A minibinder for a LytTR family DNA-binding domain

The surface covered by the binder consisted mostly of short strands and their connecting loops, with exposed leucine, tyrosine and phenylalanine side chains set among charged ones. It belonged to a LytTR family transcriptional regulator DNA-binding domain-containing protein from Eubacteriales, and the binder was an 87-residue design with three helices. Every structure and every effect on binding described here was computed, not measured.

Target sequence: MEKFAVKTKNKVYVVKFKDVVFFEKDLRKIIIHMKTGNIEFYGRFTELKPHLDERFLYCHRSYIINMDEIIVMGDGKIYVSSNDCIFFGRETYRKARKKFLRYLSKKFGKII

Starting binder: NRRELERILRRYINQFIRNTRFHRYYVRRFLNGPDVEEEDEAAEEEAEEAEENGENPFSLEGILELLRDILDLRERIRSVYRDIQRL

The predicted pose of the binder on its target:
Amino acid sequence: MEKFAVKTKNKVYVVKFKDVVFFEKDLRKIIIHMKTGNIEFYGRFTELKPHLDERFLYCHRSYIINMDEIIVMGDGKIYVSSNDCIFFGRETYRKARKKFLRYLSKKFGKII
Amino acid sequence: NRRELERILRRYINQFIRNTRFHRYYVRRFLNGPDVEEEDEAAEEEAEEAEENGENPFSLEGILELLRDILDLRERIRSVYRDIQRL
């Protein structure tokens, strides 16, 4: 089943992968940026990553991005379906771009 | 567009300022011990929550981790600023 659960102070959320646009690490909190609204909880990416599948790009210490929700990647940045834009440094961007192109090749075949 | 880039820039700058404040507090605690006067309740609250989760935010490792976050934000701010200049 392509989902996971997170517990906050007052609630337990069941989160479907398809609803996640990206995860953001802000100090000790993880912010789940979703199409329907955001969820925040205390956590570490190292504990989150084993629950995720291959659609999720982990290329930056502060971001895990759902590659199915990337609209445009170019010029050192990633635009996602939630109207957010994530800016990277040069080396981080190059690594992210390589992983994204590989993912697209597997999903769609050769990229034109 | 410029408006969207300016919104992103403001968000990164605000995070940078907050993380710099927290870093200053963590460094003071590391150097001077637990009785350091700190009036930034958000910094104290963050540290208390980290300790409850089994972390040591006042360790050298914790300080360096936050410094890396600050430096990363600086690079992202530069990137957004360059994009604004290209408009």

At the start, the binder's first helix reached from target F87, past E24 and D26, to L27. Its second helix and the following loop lay against target L27, R28, Y42 and R44, while its third helix met target H60, R61, Y63, K77 and F87. Each mutant was made from the running best and compared with it.

1. The N19Y mutant's predicted grip on the target was far tighter than the starting design's. The asparagine, in the first helix, had only rested against target L27. Tyrosine kept that contact and added hydrogen bonds to target D26 and the L27 backbone. A ring tipped with a hydroxyl probably suited this spot, where a hydrophobic side chain sits beside an acid. Binder R76 also gained contacts with target H60, F87 and F88, although binder Q15 lost its bond to target E24. N19Y was carried forward.

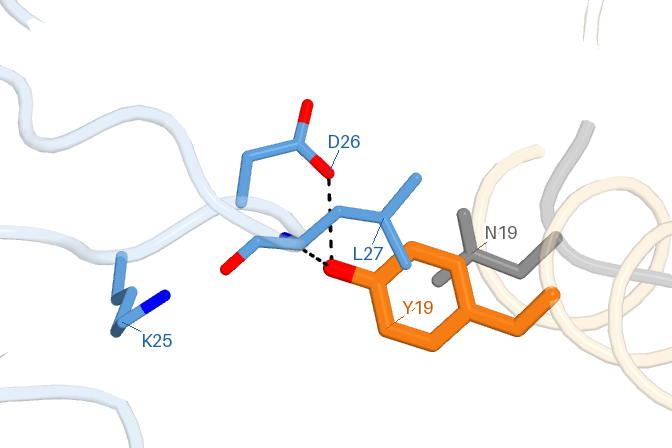
N19Y beside target K25, D26 and L27, with the old side chain in gray, the new one in orange and the target's residues in blue. Only one of the repeated predictions is pictured each time, with dashes for its possible hydrogen bonds; a bond that most other predictions lack is treated as absent in the text.

2. For R11S/Y19H/E49V, the predicted change in binding was a large decrease. Serine at binder position 11 gave up the salt bridge to target E24. Histidine still lay against target L27 but made neither of the tyrosine's hydrogen bonds, while valine preserved the packing on target Y42. The lost polar contacts were the likely cost, though no single replacement could be blamed. The running best stood.

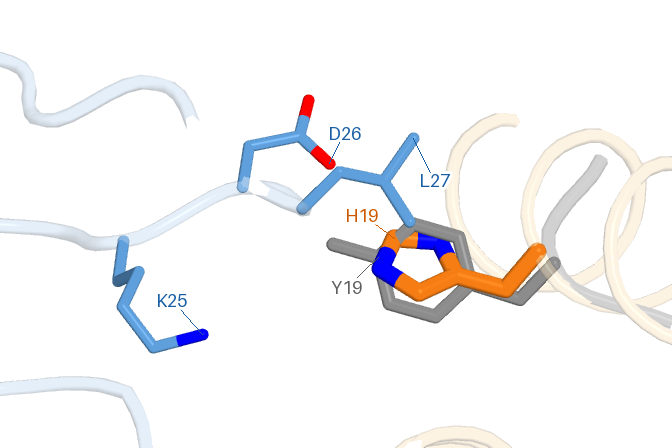
Y19H with target K25, D26 and L27.

3. After E39T/E55L/D69Q, the binder was predicted to hold the target much more loosely than the running best did. Binder loop position 39 had no lasting contact with either side chain. Leucine at 55 traded salt bridges to target R28 and R44 for packing against target Y42, G43 and R44. Glutamine at 69, in the third helix, left target R61 for the side chain and backbone of L27. The new contacts apparently did not repay three lost salt bridges in this setting, and the mutant was dropped.

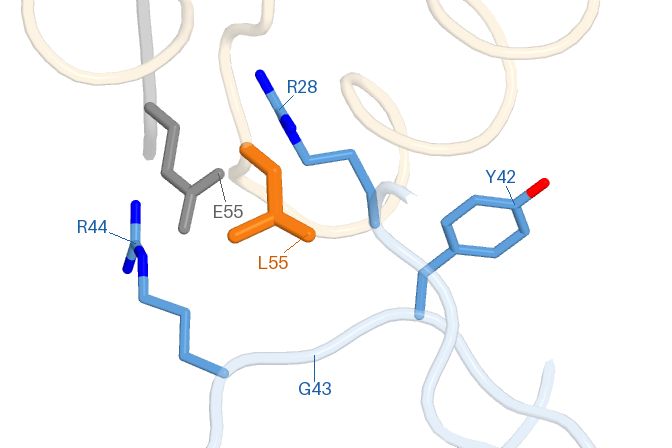
E55L among target R28, Y42, G43 and R44.

4. With D69Q alone, the modelled complex weakened greatly. The aspartate's salt bridge to target R61 disappeared, and the neutral glutamine only grazed target L27 and R61. Binder E65 also lost its backbone hydrogen bond to R61. This suggested that removing an acidic partner from that arginine was costly when little took its place. D69 stayed.

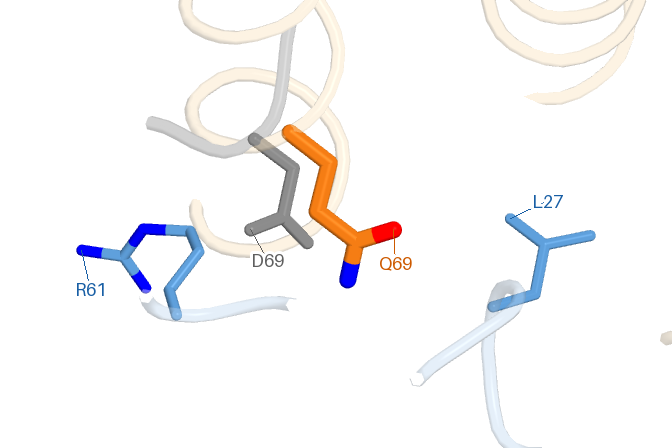
D69Q near target L27 and R61.

5. According to the prediction, R11K/L66T bound better than the running best. Lysine maintained the first helix's salt bridge to target E24. In the third helix, a leucine that had scarcely reached target L27 became a threonine hydrogen-bonded to target R28. Binder E46 also picked up target Y42, while binder E55 lost its salt bridge to target R44. The threonine's new bond was a plausible source of the gain, but the replacements were not tested separately. Both were carried forward.

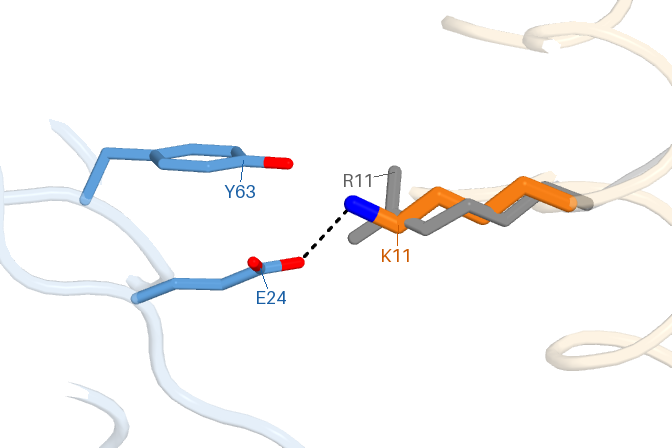
R11K with target E24 and Y63.

6. R76F came out of the prediction as much looser than the running best. The third-helix arginine had hydrogen-bonded to target Y63 and lain along Y63, F87 and F88. Phenylalanine touched only F87, and binder Y12 switched its hydrogen bond from the target F87 backbone to Y63. A rigid ring perhaps fitted among these aromatics less well than a long, flexible chain. The replacement was not kept.

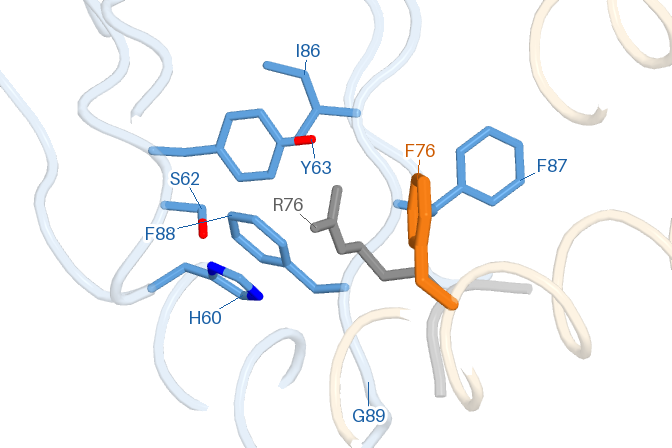
R76F with target H60, S62, Y63, I86, F87, F88 and G89.

7. The E46A mutant's computed grip was looser than that of the running best. From the second helix, the glutamate had packed against target L27 and Y42 and hydrogen-bonded to both Y42 and the target R28 backbone. Alanine, short and unable to make such bonds through its side chain, merely brushed Y42, which probably explained the loss. E46 was retained.

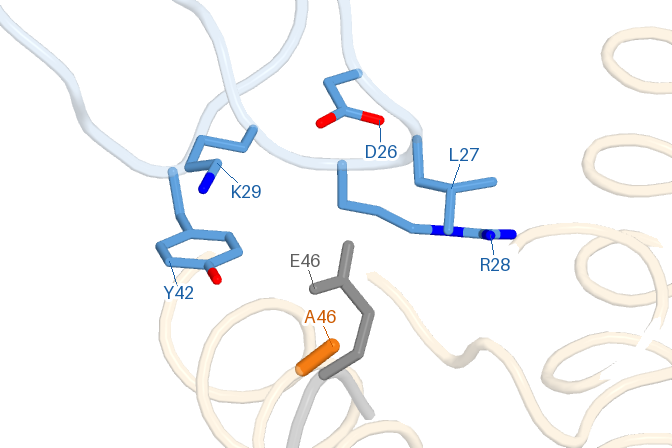
E46A facing target D26, L27, R28, K29 and Y42.

8. For N53L/D69H, predicted binding fell sharply. Leucine at the end of the second helix extended the asparagine's contact with target Y42 to R28 and G43. Histidine gave up the salt bridge to target R61 and bonded to target D26 and the L27 backbone instead. Farther away, binder L5, I8 and Y12 lost contacts with target F87. Either that loosening or the missing bridge could have outweighed the local gains. Neither replacement was adopted.

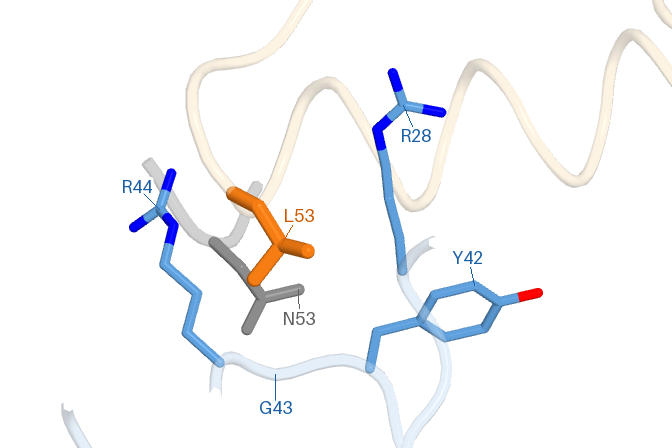
N53L with target R28, Y42, G43 and R44.

9. After G62W/E65F, the binder was expected to hold on more loosely than the running best. Both positions lay early in its third helix. Tryptophan packed against target R28, but the backbone hydrogen bond that glycine had made to it was gone. Phenylalanine kept a backbone bond to target R61 while forfeiting the glutamate's salt bridge. Rings seemed a poor exchange for polar bonds to these arginines, and the pair was discarded.

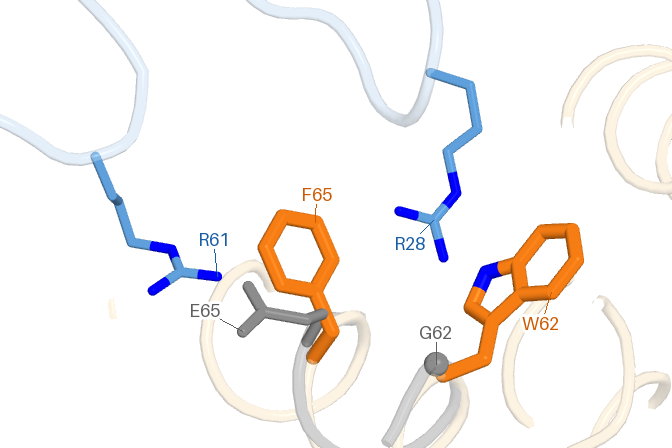
E65F and G62W beside target R28 and R61.

10. Owing to E4F/K11A/D83Q, the predicted complex became much weaker. Phenylalanine found new packing on target C85, but alanine abandoned the salt bridge to target E24. Glutamine, late in the third helix, replaced the salt bridge to target K77 with hydrogen bonds to K77 and the target D75 backbone. Losing two charge pairs was the likeliest explanation, although their shares could not be separated. The running best was unchanged.

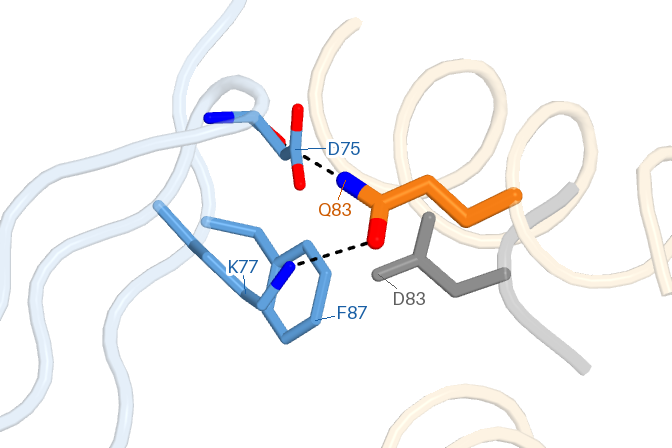
D83Q with target D75, K77 and F87.

11. By the prediction, N1Q/I8V/R18F bound far worse than the running best. The mutant could not be placed reliably on the target, so its contacts were unknown. Previously, binder N1 had made no stable contact, I8 had packed on target F87, and R18 had formed a salt bridge with target D26. Shortening the isoleucine or removing the charge might have unsettled the first helix. None of the three was kept.

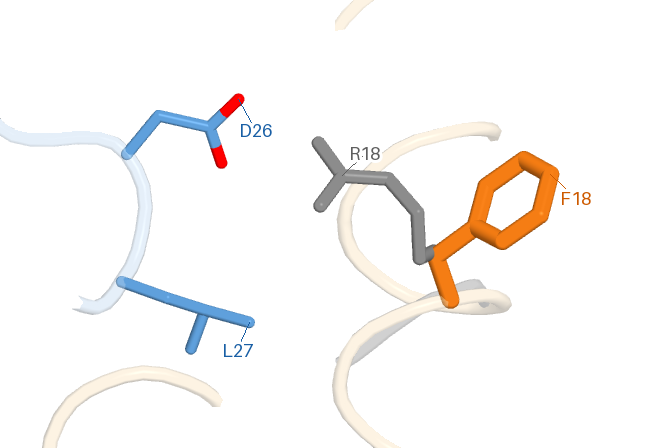
R18F near target D26 and L27, with the mutant laid onto the earlier design's pose.

12. E4Q was predicted to be about indistinguishable from the running best. The glutamate, near the start of the first helix, had hardly touched target N83, whereas glutamine hydrogen-bonded to that residue's backbone. An exposed bond at the rim probably gained little over bonding to water. E4 remained.

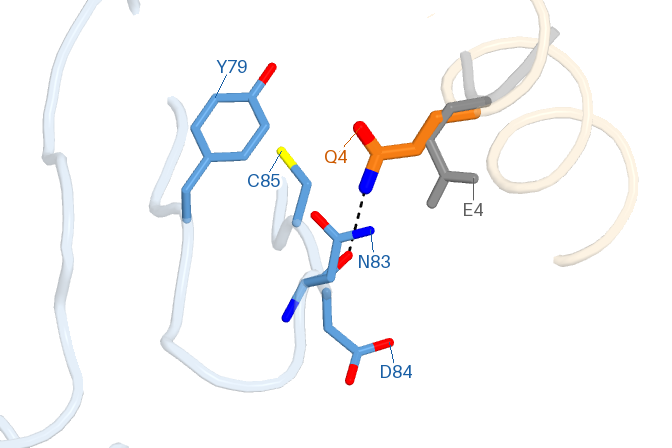
E4Q with target Y79, N83, D84 and C85.

13. The E46F mutant's modelled grip was far looser than the running best's. The ring packed against target L27, R28 and Y42 but could make neither of the glutamate's hydrogen bonds, and binder P57 lost contact with target R28. Taken with the alanine result, this suggested that the position needed a hydrogen-bonding group, for which bulk was no substitute. The glutamate stayed.

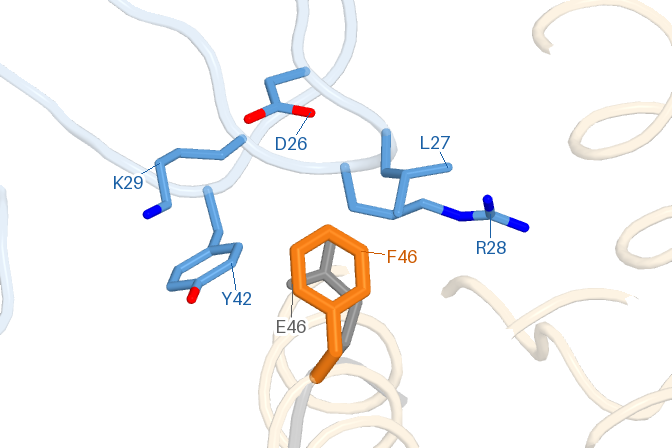
E46F facing target D26, L27, R28, K29 and Y42.

14. For R18N/Y19T/R76K, the computed change in binding was a steep drop. No trustworthy pose emerged. The replacements removed both binder side chains that had bonded to target D26 and altered the one lying across target Y63, F87 and F88. Disturbing both patches may have been too much, but the lysine's own effect could not be read from this. The mutant was set aside.

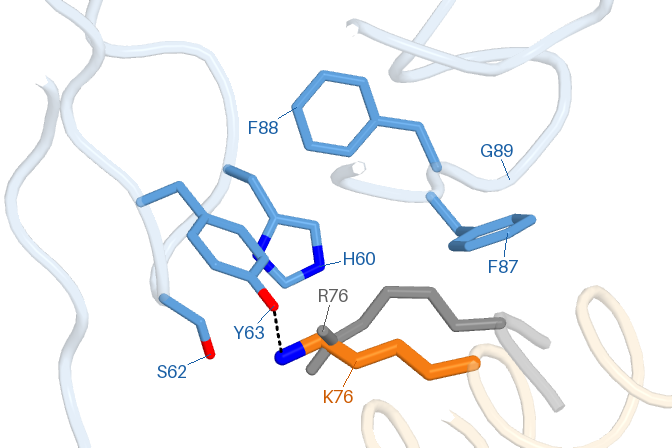
R76K with target H60, S62, Y63, F87, F88 and G89.

15. After E55L/D69Q/R76M, the binder was predicted to hold the target more tightly than the running best did. Binder E55 had by now only packed on target R44, so leucine sacrificed no salt bridge in spreading across target R28, Y42, G43 and R44. Glutamine again left target R61 for L27, but binder D72 took over the bridge to R61. Methionine kept the packing on target Y63, without the hydrogen bond, and binder S79 settled against target F87. These compensations may explain the contrast with mutants 3 and 4, though methionine could not be credited alone because the background also differed. All three were carried forward.

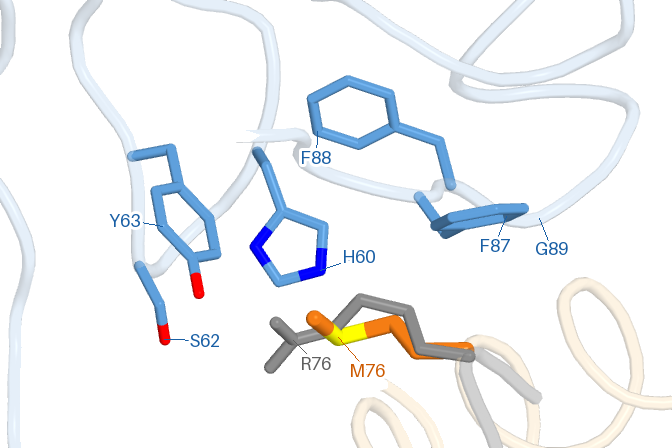
R76M with target H60, S62, Y63, F87, F88 and G89.

16. With F22D, the modelled complex weakened markedly. The first-helix phenylalanine had packed on target L27, whereas aspartate found no steady partner. The binder shifted on the target, losing the salt bridge from its E49 to target K9 and the contact between its P57 and target R28. A small charged group was presumably a poor cover for an exposed leucine, and F22 was retained.

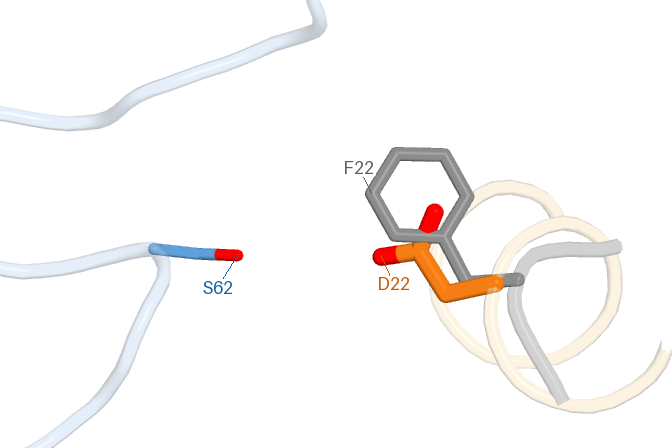
F22D and target S62, with the old binder laid onto the new pose.

The best design overall was mutant 15, which carried R11K/N19Y/E55L/L66T/D69Q/R76M. It was predicted to bind far better than the starting design, with a confidently modelled interface.

Final binder: NRRELERILRKYINQFIRYTRFHRYYVRRFLNGPDVEEEDEAAEEEAEEAEENGLNPFSLEGILETLRQILDLREMIRSVYRDIQRL

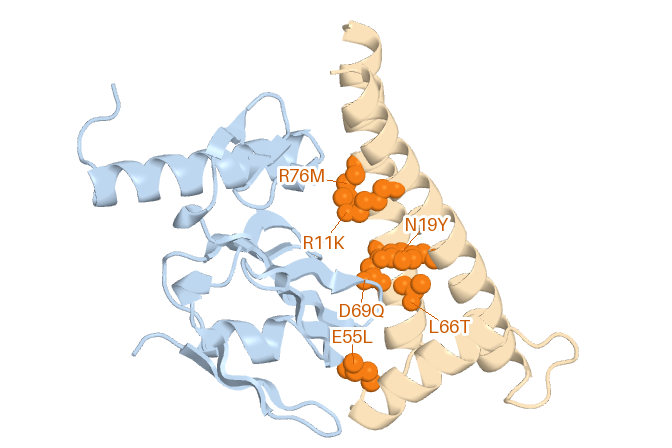
The whole final complex, with the target in pale blue, the binder in pale orange and the side chains that differ from the start as orange spheres.

The predictions favored a binder that covered the target's exposed hydrophobic residues while pairing the charges around them. The clearest support was for tyrosine at binder position 19, bonding to target D26 and packing on L27, with phenylalanine at 22 beside it and a hydrogen-bonding glutamate at 46 facing target Y42. In the best model, binder L5, I8, Y12 and V80 covered target F87. Evidence from combined replacements supported basic residues at binder 11 and 18 for target E24 and D26, an acid at 83 for target K77, and glycine at 62 and threonine at 66 for target R28.

Leucine at binder 55 and glutamine at 69 were favored only alongside a flexible methionine at 76 against target Y63, in a model where binder D72 supplied the acid for target R61. The predictions argued against removing salt bridges without compensation, exchanging bonded polar residues for rings that only packed, as at binder 46 and 76, and putting aspartate in place of the binder's F22.